Student: What is the target, and where does the binder sit?

Tutor: It is a Rhodanobacteraceae protein annotated as prophage CP4-57 regulatory, possibly just one domain. The site is mostly helical, with a hydrophobic patch bordered by charged residues.

Student: Here is the target: MPVAPLTSLADLLERELRAGYGSPLIGGEDLRRVLGYASREAMRQAISRGTIPVPVFDVPNRRGKFALTRDVSSWLAQLRLRAAQPNGSQQAHPESGSGNLQKHEELPMDTS

And the starting binder: SEEERSMSEEEIERRLREIREALRTRGPKMYAVIGAMLFHEALERSVRSGRRFAERMLELLEEEEDPEARRHLSRVVDRALRRVEAAEAAAA

Backbone model:
């Protein structure tokens, strides 16, 4: 009996992020690591400049910024699908499920 | 065709390097999340690629000494092996 079939990359990522972090919200150091910022200062600057890639918000009586796990999941899926897309070339098809998540820098990166 | 869709050894090695890098830069939970994502993509390519990738992830798990990393990766590897077994049974 299937519990719930995974139908999209974003759904799979949300399931895995919730399994790993145990919450519909991700904040603090966890959020830094998930978004791929090299330091707390880098993430703080991105929030201040409005360049952070997902909506962040305050939660009453809790310190720091939070993001919805769903929004993080959607962002990661979009990065992955964009990295898999040929940039208008005559390449026939994206590799089904291209797996290269290029997050070595503090900012999201585009791979070829 | 199955040959056109299968992952090469070079592709598998590249993705395993991505998983290891995720542990170094994003921590043990993202290590597992990235592993799960890359396994899913391997299985979408073909059942054979899914099997090969799951076995390589099991090797990563067997070598992993950090308890937190082992815990999160173990969950993902166990699920990957069951998914590939089911896919193989459906293809038989």
């Amino acid at each position: 009996m299937p519990v719930a079939p995974l139908t999209s990359l974003a759904d799979l990522l949300e399931r895995e992020l919730r399994a790993g972090y145990g919450s519909p919200l991700i904040g603090g150091e966890d959020l830094r690591r998930v978004l791929g910022y090299a330091s707390r200062e880098a993430m703080r600057q991105a929030i201040s400049r409005g360049t952070i890639p997902v909506p962040v918000f305050d939660v009453p009586n809790r310190r720091g910024k939070f993001a919805l796990t769903r929004d993080v999941s959607s962002w990661l899926a979009q990065l992955r699908l964009r990295a898999a897309q040929p940039n208008g070339s005559q390449q026939a098809h994206p590799e089904s499920g291209s797996g290269n998540l290029q997050k070595h820098e503090e900012l999201p990166m585009d791979t070829s | 065709s199955e040959e056109e869709r299968s992952m090469s050894e070079e592709e598998i090695e590249r993705r395993l390097r991505e998983i290891r890098e995720a542990l170094r830069t994003r921590g043990p939970k993202m290590y597992a999340v990235i592993g799960a994502m890359l396994f899913h993509e391997a299985l979408e390519r073909s059942v054979r690629s899914g099997r090969r990738f799951a076995e390589r992830m099991l090797e990563l798990l067997e070598e992993e000494e950090d308890p937190e990393a082992r815990r999160h990766l173990s969950r993902v590897v166990d699920r990957a092996l069951r998914r590939v077994e089911a896919a193989e049974a459906a293809a038989a």

How do we judge mutations?

Tutor: Each design is compared with the incumbent, the best so far. Every structure and outcome comes from computer prediction, with nothing measured.

Student: What does E18L/H40Q do?

Tutor: It is predicted to improve binding and becomes the incumbent. Binder position 18, in helix 1, loses its charge but still only brushes target R80, while position 40, in helix 2, stays against target L12. The binder shifts, and neither mutation can be credited alone.

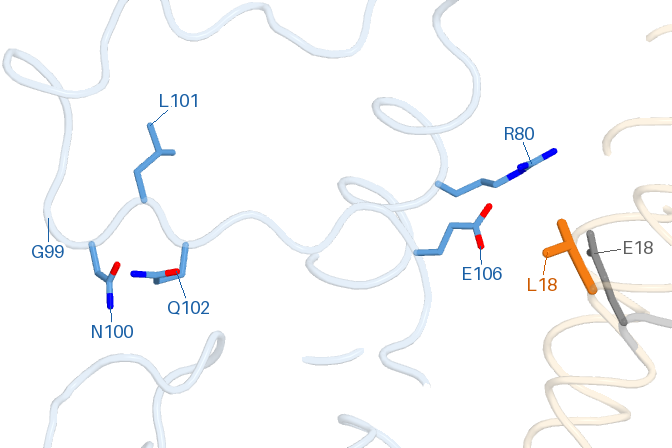
E18L near target R80, Q102 and E106, with the old side chain gray, the new orange and target residues blue. Each close-up shows one of several predicted models, with close polar atoms joined by dashes; the description keeps to bonds found in a majority of the models.

Student: And M37Q/E41Q?

Tutor: Predicted binding is greatly impaired, with no reliable placement of the binder. In the incumbent's helix 2, M37 lies against target L9, L13 and R80, and E41 forms a salt bridge with that arginine. Glutamines plausibly sacrifice both hydrophobic packing and charge pairing.

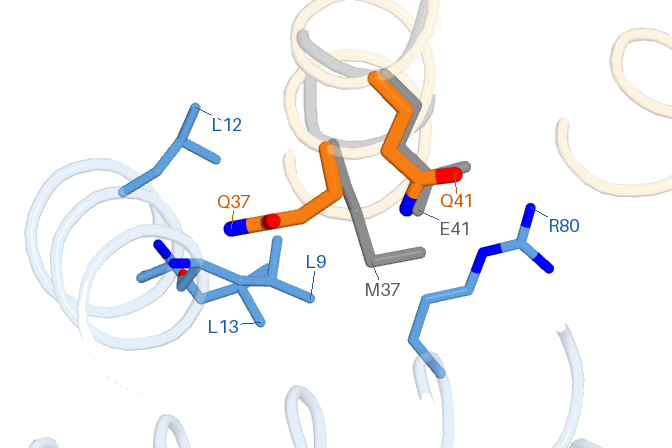
M37Q/E41Q overlaid on the incumbent's pose, with target L9, L13 and R80.

Student: What about K29R/V33I?

Tutor: The complex is predicted to be strongly destabilized, and its arrangement is uncertain. Helix 2 uses K29 to cover target G20 and Y21, and V33 to cover target E16 and L17. Both replacements are larger, so crowding is possible.

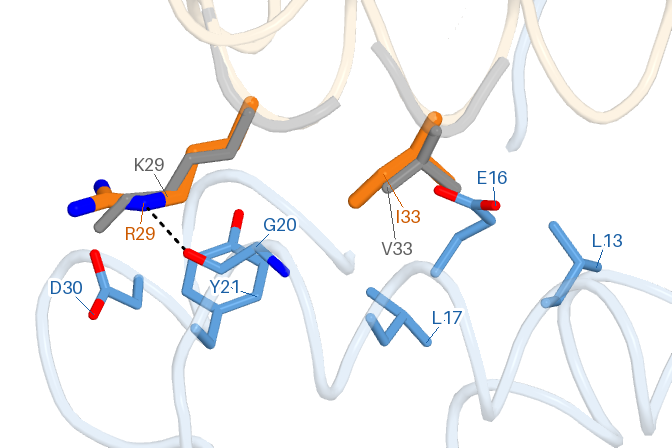
K29R/V33I near target E16, L17, G20 and Y21.

Student: M37A/L38M?

Tutor: This is predicted to bind far more weakly. Alanine only grazes the target leucines that methionine covered, and position 38 loses its faint contact with target R80. I infer that position 37 needs reach as well as hydrophobicity.

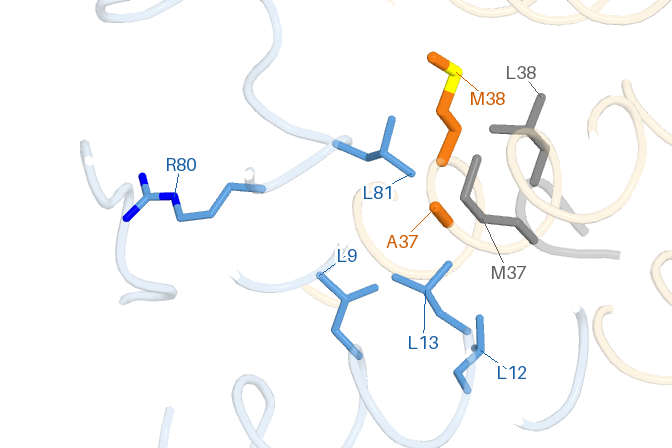
M37A/L38M beside target L9, L12, L13 and R80.

Student: How does A22F/M30R fare?

Tutor: It is predicted to impair binding severely, leaving no dependable model. Binder A22 has no consistent contact to lose, but M30, in helix 2, rests on target V34. A charge may be costly there, though the added phenylalanine could also interfere.

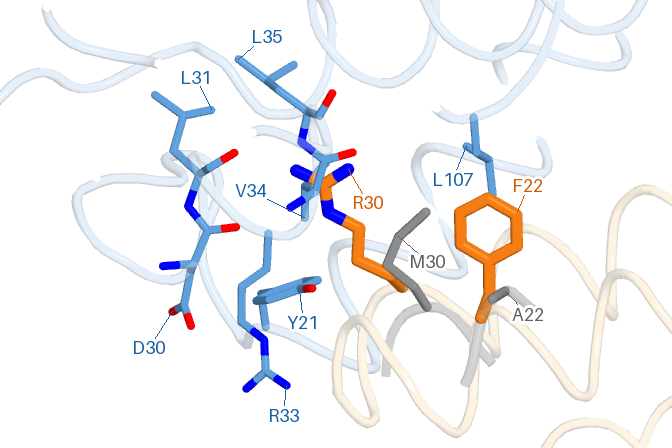
A22F/M30R overlaid on the incumbent's pose, near target Y21, R33 and V34.

Student: K29I/L38F?

Tutor: These mutations are predicted to stabilize the complex, and both carry forward. Isoleucine covers target G20 and Y21 without lysine's charge, which may suit that surface. F38 makes no lasting contact here. As the binder resettles, its M30 reaches target L76, and its E44 replaces E41 in pairing with target R80.

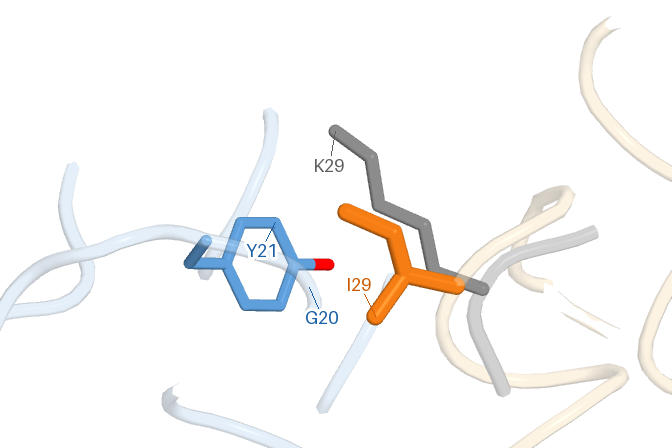
K29I against target G20 and Y21.

Student: What happens with R15Q/R75H?

Tutor: Predicted binding is essentially unchanged, so the incumbent stays. Binder helix 4 loses R75's salt bridge with target E16 and its contact with target A19, while Q15 skims target R80. R75 seems dispensable here, although binder E41 regaining R80 might compensate.

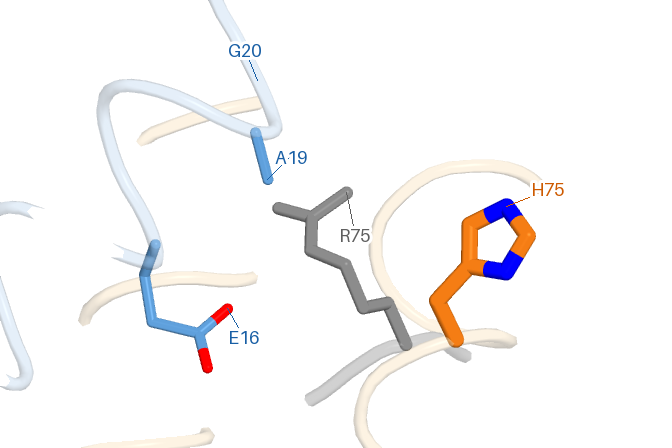
R75H near target E16, A19 and G20.

Student: Q40H/R79Q?

Tutor: It is predicted to bind more weakly. Histidine keeps glutamine's contacts with target L9 and L12, but position 79, in helix 4, loses its salt bridge with target E16. That loss is a plausible cause, though reversing H40Q may contribute.

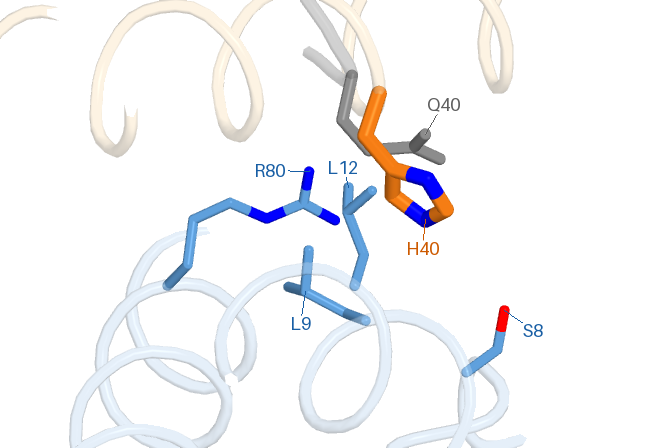
Q40H beside target L9 and L12.

Student: And R15F/R26N/G27W/M30L?

Tutor: Strong destabilization is predicted, without a trustworthy pose. Binder R26, ending helix 1, normally lies along target R33 and hydrogen-bonds to the backbone of target V34. Asparagine may be too short, but tryptophan in the adjoining loop, the replacement of M30 and the new F15 all confound this.

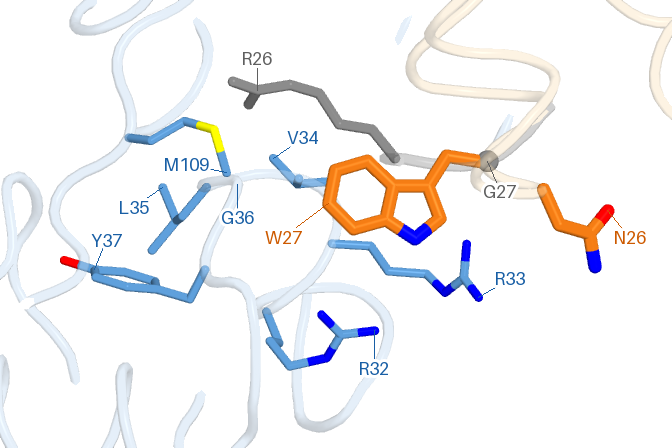
R26N/G27W overlaid on the incumbent's pose, near target R33, V34 and L35.

Student: M30Y/R75L?

Tutor: Binding is predicted to be much weaker, and the binder cannot be placed with confidence. Since R75 seemed dispensable earlier, I suspect tyrosine fits poorly where methionine meets target V34 and L76.

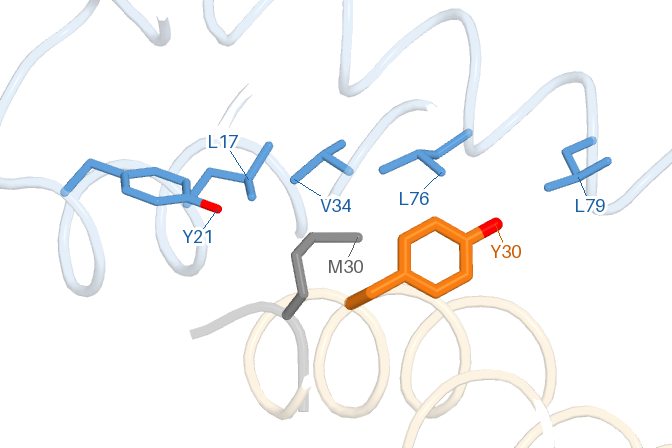
M30Y near target Y21, V34 and L76.

Student: What about E11I/M30F?

Tutor: It is predicted to impair binding sharply. Binder position 11 stays off the target, and F30 still touches target V34 and L76. The binder moves and its R26 loses target L107. Contacts explain little, but a rigid ring may fit less well than flexible methionine.

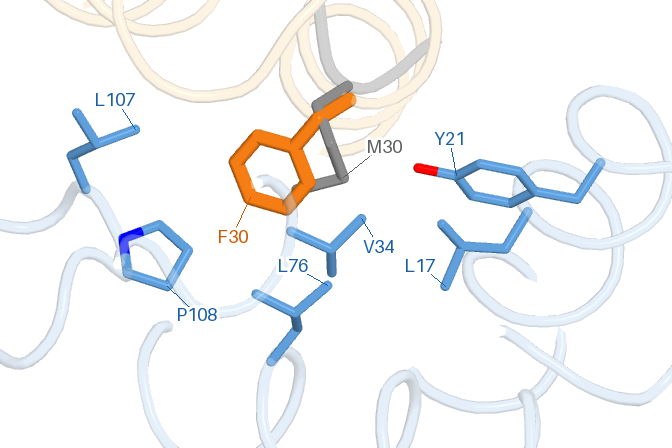
M30F among target L17, Y21, V34 and L76.

Student: R15H/S46T/V47L/E59R?

Tutor: This design is predicted to bind more tightly and takes over as incumbent. H15 just reaches target R80, and the others, in a loop and helix 3, make no regular target contact. Binder E41 pairs with R80 again. Less positive charge near that arginine might help, but R15Q brought no gain in its design, so the cause is unclear.

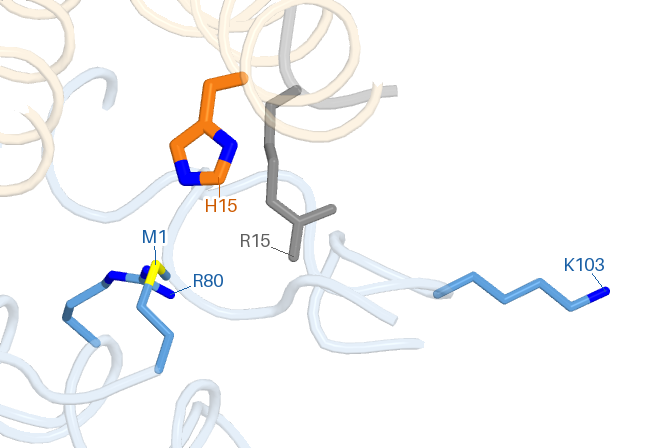
R15H near target M1, R80 and K103.

Student: R26E/F38Y?

Tutor: The prediction is a greatly destabilized complex. Position 26 trades arginine's packing and its hydrogen bond to the target V34 backbone for a backbone hydrogen bond with target R33. Glutamate's side chain cannot donate as arginine's does. Binder position 38, which now rests against target R80 in the incumbent, loosens that contact, and M30 loses target L76.

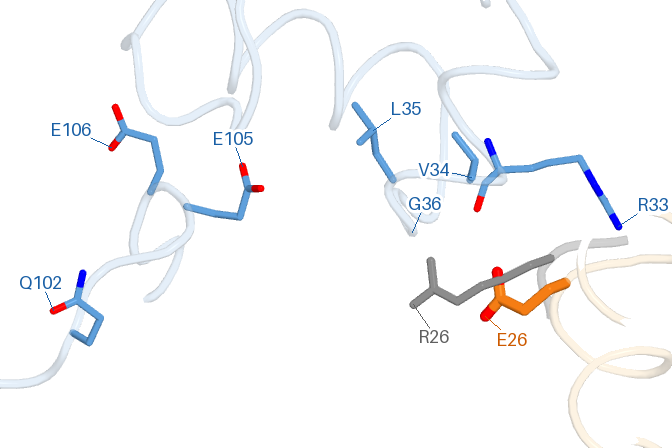
R26E beside target R33, V34 and L35.

Student: L23K/I29K/A36V/F38Y?

Tutor: Predicted binding weakens dramatically. K29 keeps the same neighbors but restores a charge, while K23 and Y38 lose touch with the target. V36 meets target L12 and L13 as well as E16, yet its bulk may displace helix 2, since binder M30 leaves target L76 and E41 loses its salt bridge.

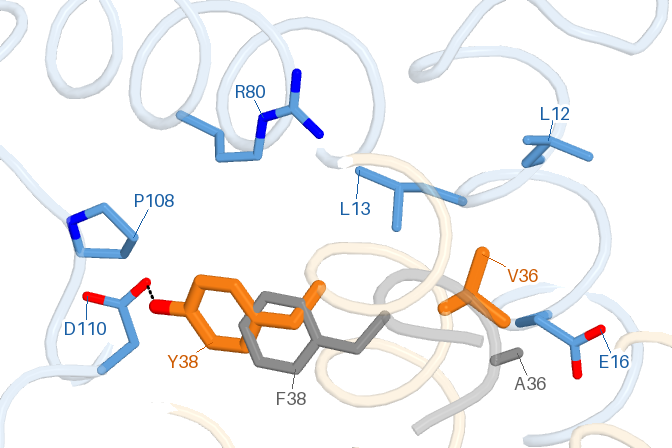
A36V/F38Y near target L12, L13, E16 and R80.

Student: And L18M/F38Y?

Tutor: Binding is predicted to stay about level, and neither is kept. Position 18 swaps target P108 for D110, while Y38 retains target R80 and hydrogen-bonds to the target M109 backbone. Tyrosine therefore looks tolerable, pointing to its partners, including R26E, in the earlier losses.

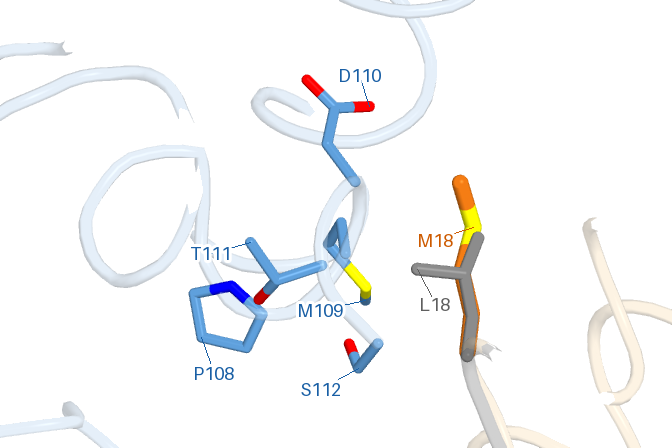
L18M near target P108, M109 and D110.

Student: I29V/M30E?

Tutor: It is predicted to bind much more weakly. Valine still covers target G20 and Y21. E30 hydrogen-bonds to target Y21 and touches target R33 and V34, but gives up L76. The hydrogen bond probably cannot repay putting a charge in a hydrophobic spot.

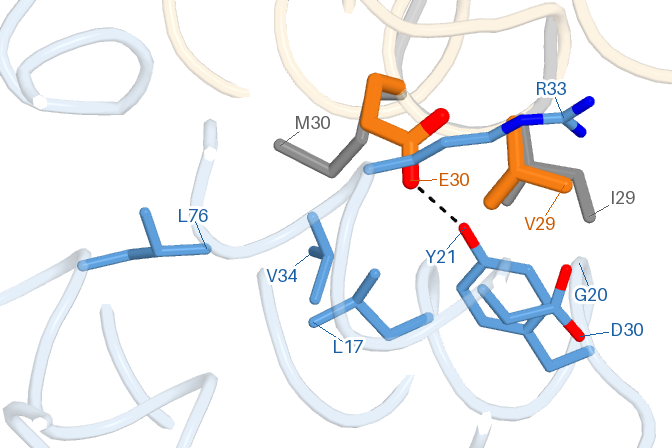
I29V/M30E near target G20, Y21, V34 and L76.

Student: E41Y/H72Y?

Tutor: These are predicted to destabilize the complex substantially. Y41 lies against target R80 but cannot form a salt bridge, although binder E44 picks one up. In helix 4, Y72 still meets target G20, while R75 loses target A19. Either ring could be responsible.

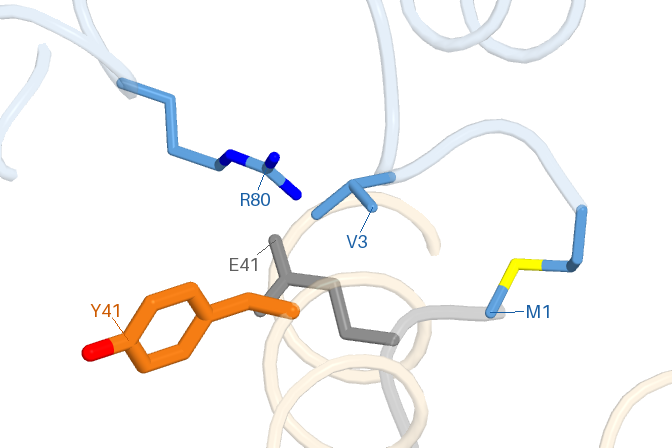
E41Y beside target M1, V3 and R80.

Student: E44V/R45F?

Tutor: No appreciable change in binding is predicted, so the incumbent stands. At the end of helix 2, V44 stays clear of the target and F45 gains target M1 and P2. A possibly flexible terminus may offer little grip.

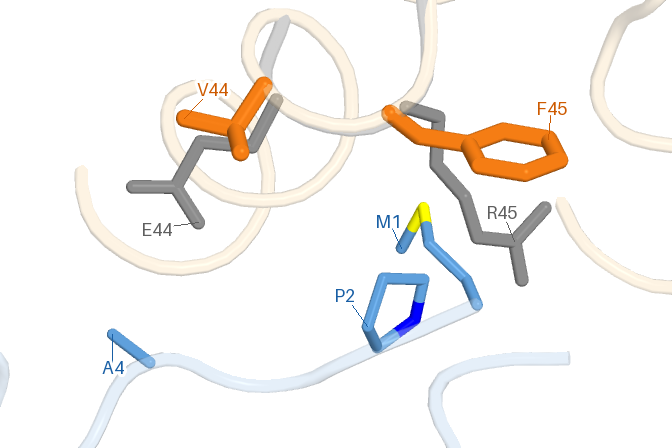
E44V/R45F near target M1, P2 and A4.

Student: M7K/L18M/V33A/E41D?

Tutor: The mutations are predicted to impair binding heavily. K7 and M18 make no persistent contact, and D41 preserves the salt bridge with target R80. A33 only skims target E16 and L17, so lost packing is my leading inference, though it is not isolated.

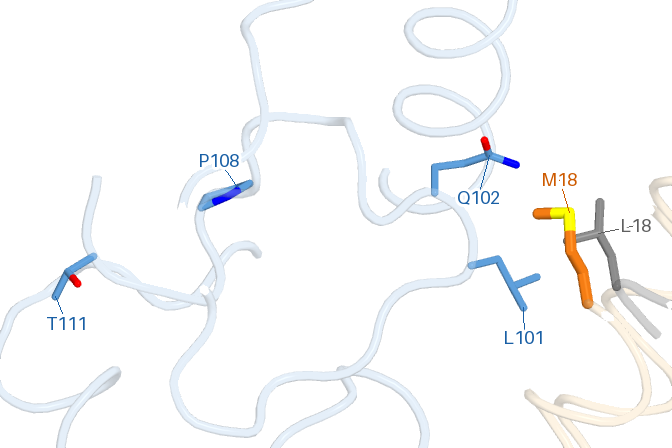
L18M near target Q102, P108 and T111.

Student: Which design is best overall?

Tutor: The one carrying R15H/E18L/K29I/L38F/H40Q/S46T/V47L/E59R. It is predicted to bind far more tightly than the start, with a confidently modelled interface.

Its sequence is: SEEERSMSEEEIERHLRLIREALRTRGPIMYAVIGAMFFQEALERTLRSGRRFAERMLRLLEEEEDPEARRHLSRVVDRALRRVEAAEAAAA

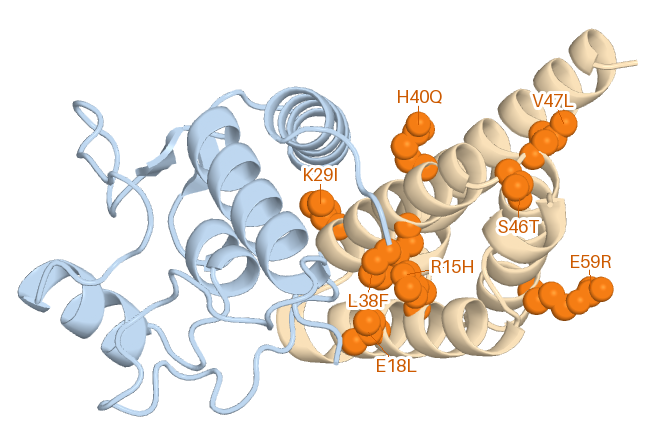
The final complex, with the target pale blue, the binder pale orange and side chains changed from the start as orange spheres.

Student: So what does this target want?

Tutor: The predictions favor a closely fitted hydrophobic face on binder helix 2: I29 over target G20 and Y21, M30 against target V34 and L76, V33 over target E16 and L17, a small A36, and M37 reaching target L9 and L13. Around it, they favor binder R26 donating to the target V34 backbone, E41 pairing with target R80, and R79 pairing with target E16. Binder Q40 accompanies the better designs, and position 38 appears to accept phenylalanine or tyrosine.

With the caution that mutations were always combined, the predictions argue against charges or rings at binder position 30, resizing 33, shortening or polarizing 37, and removing those flanking charges.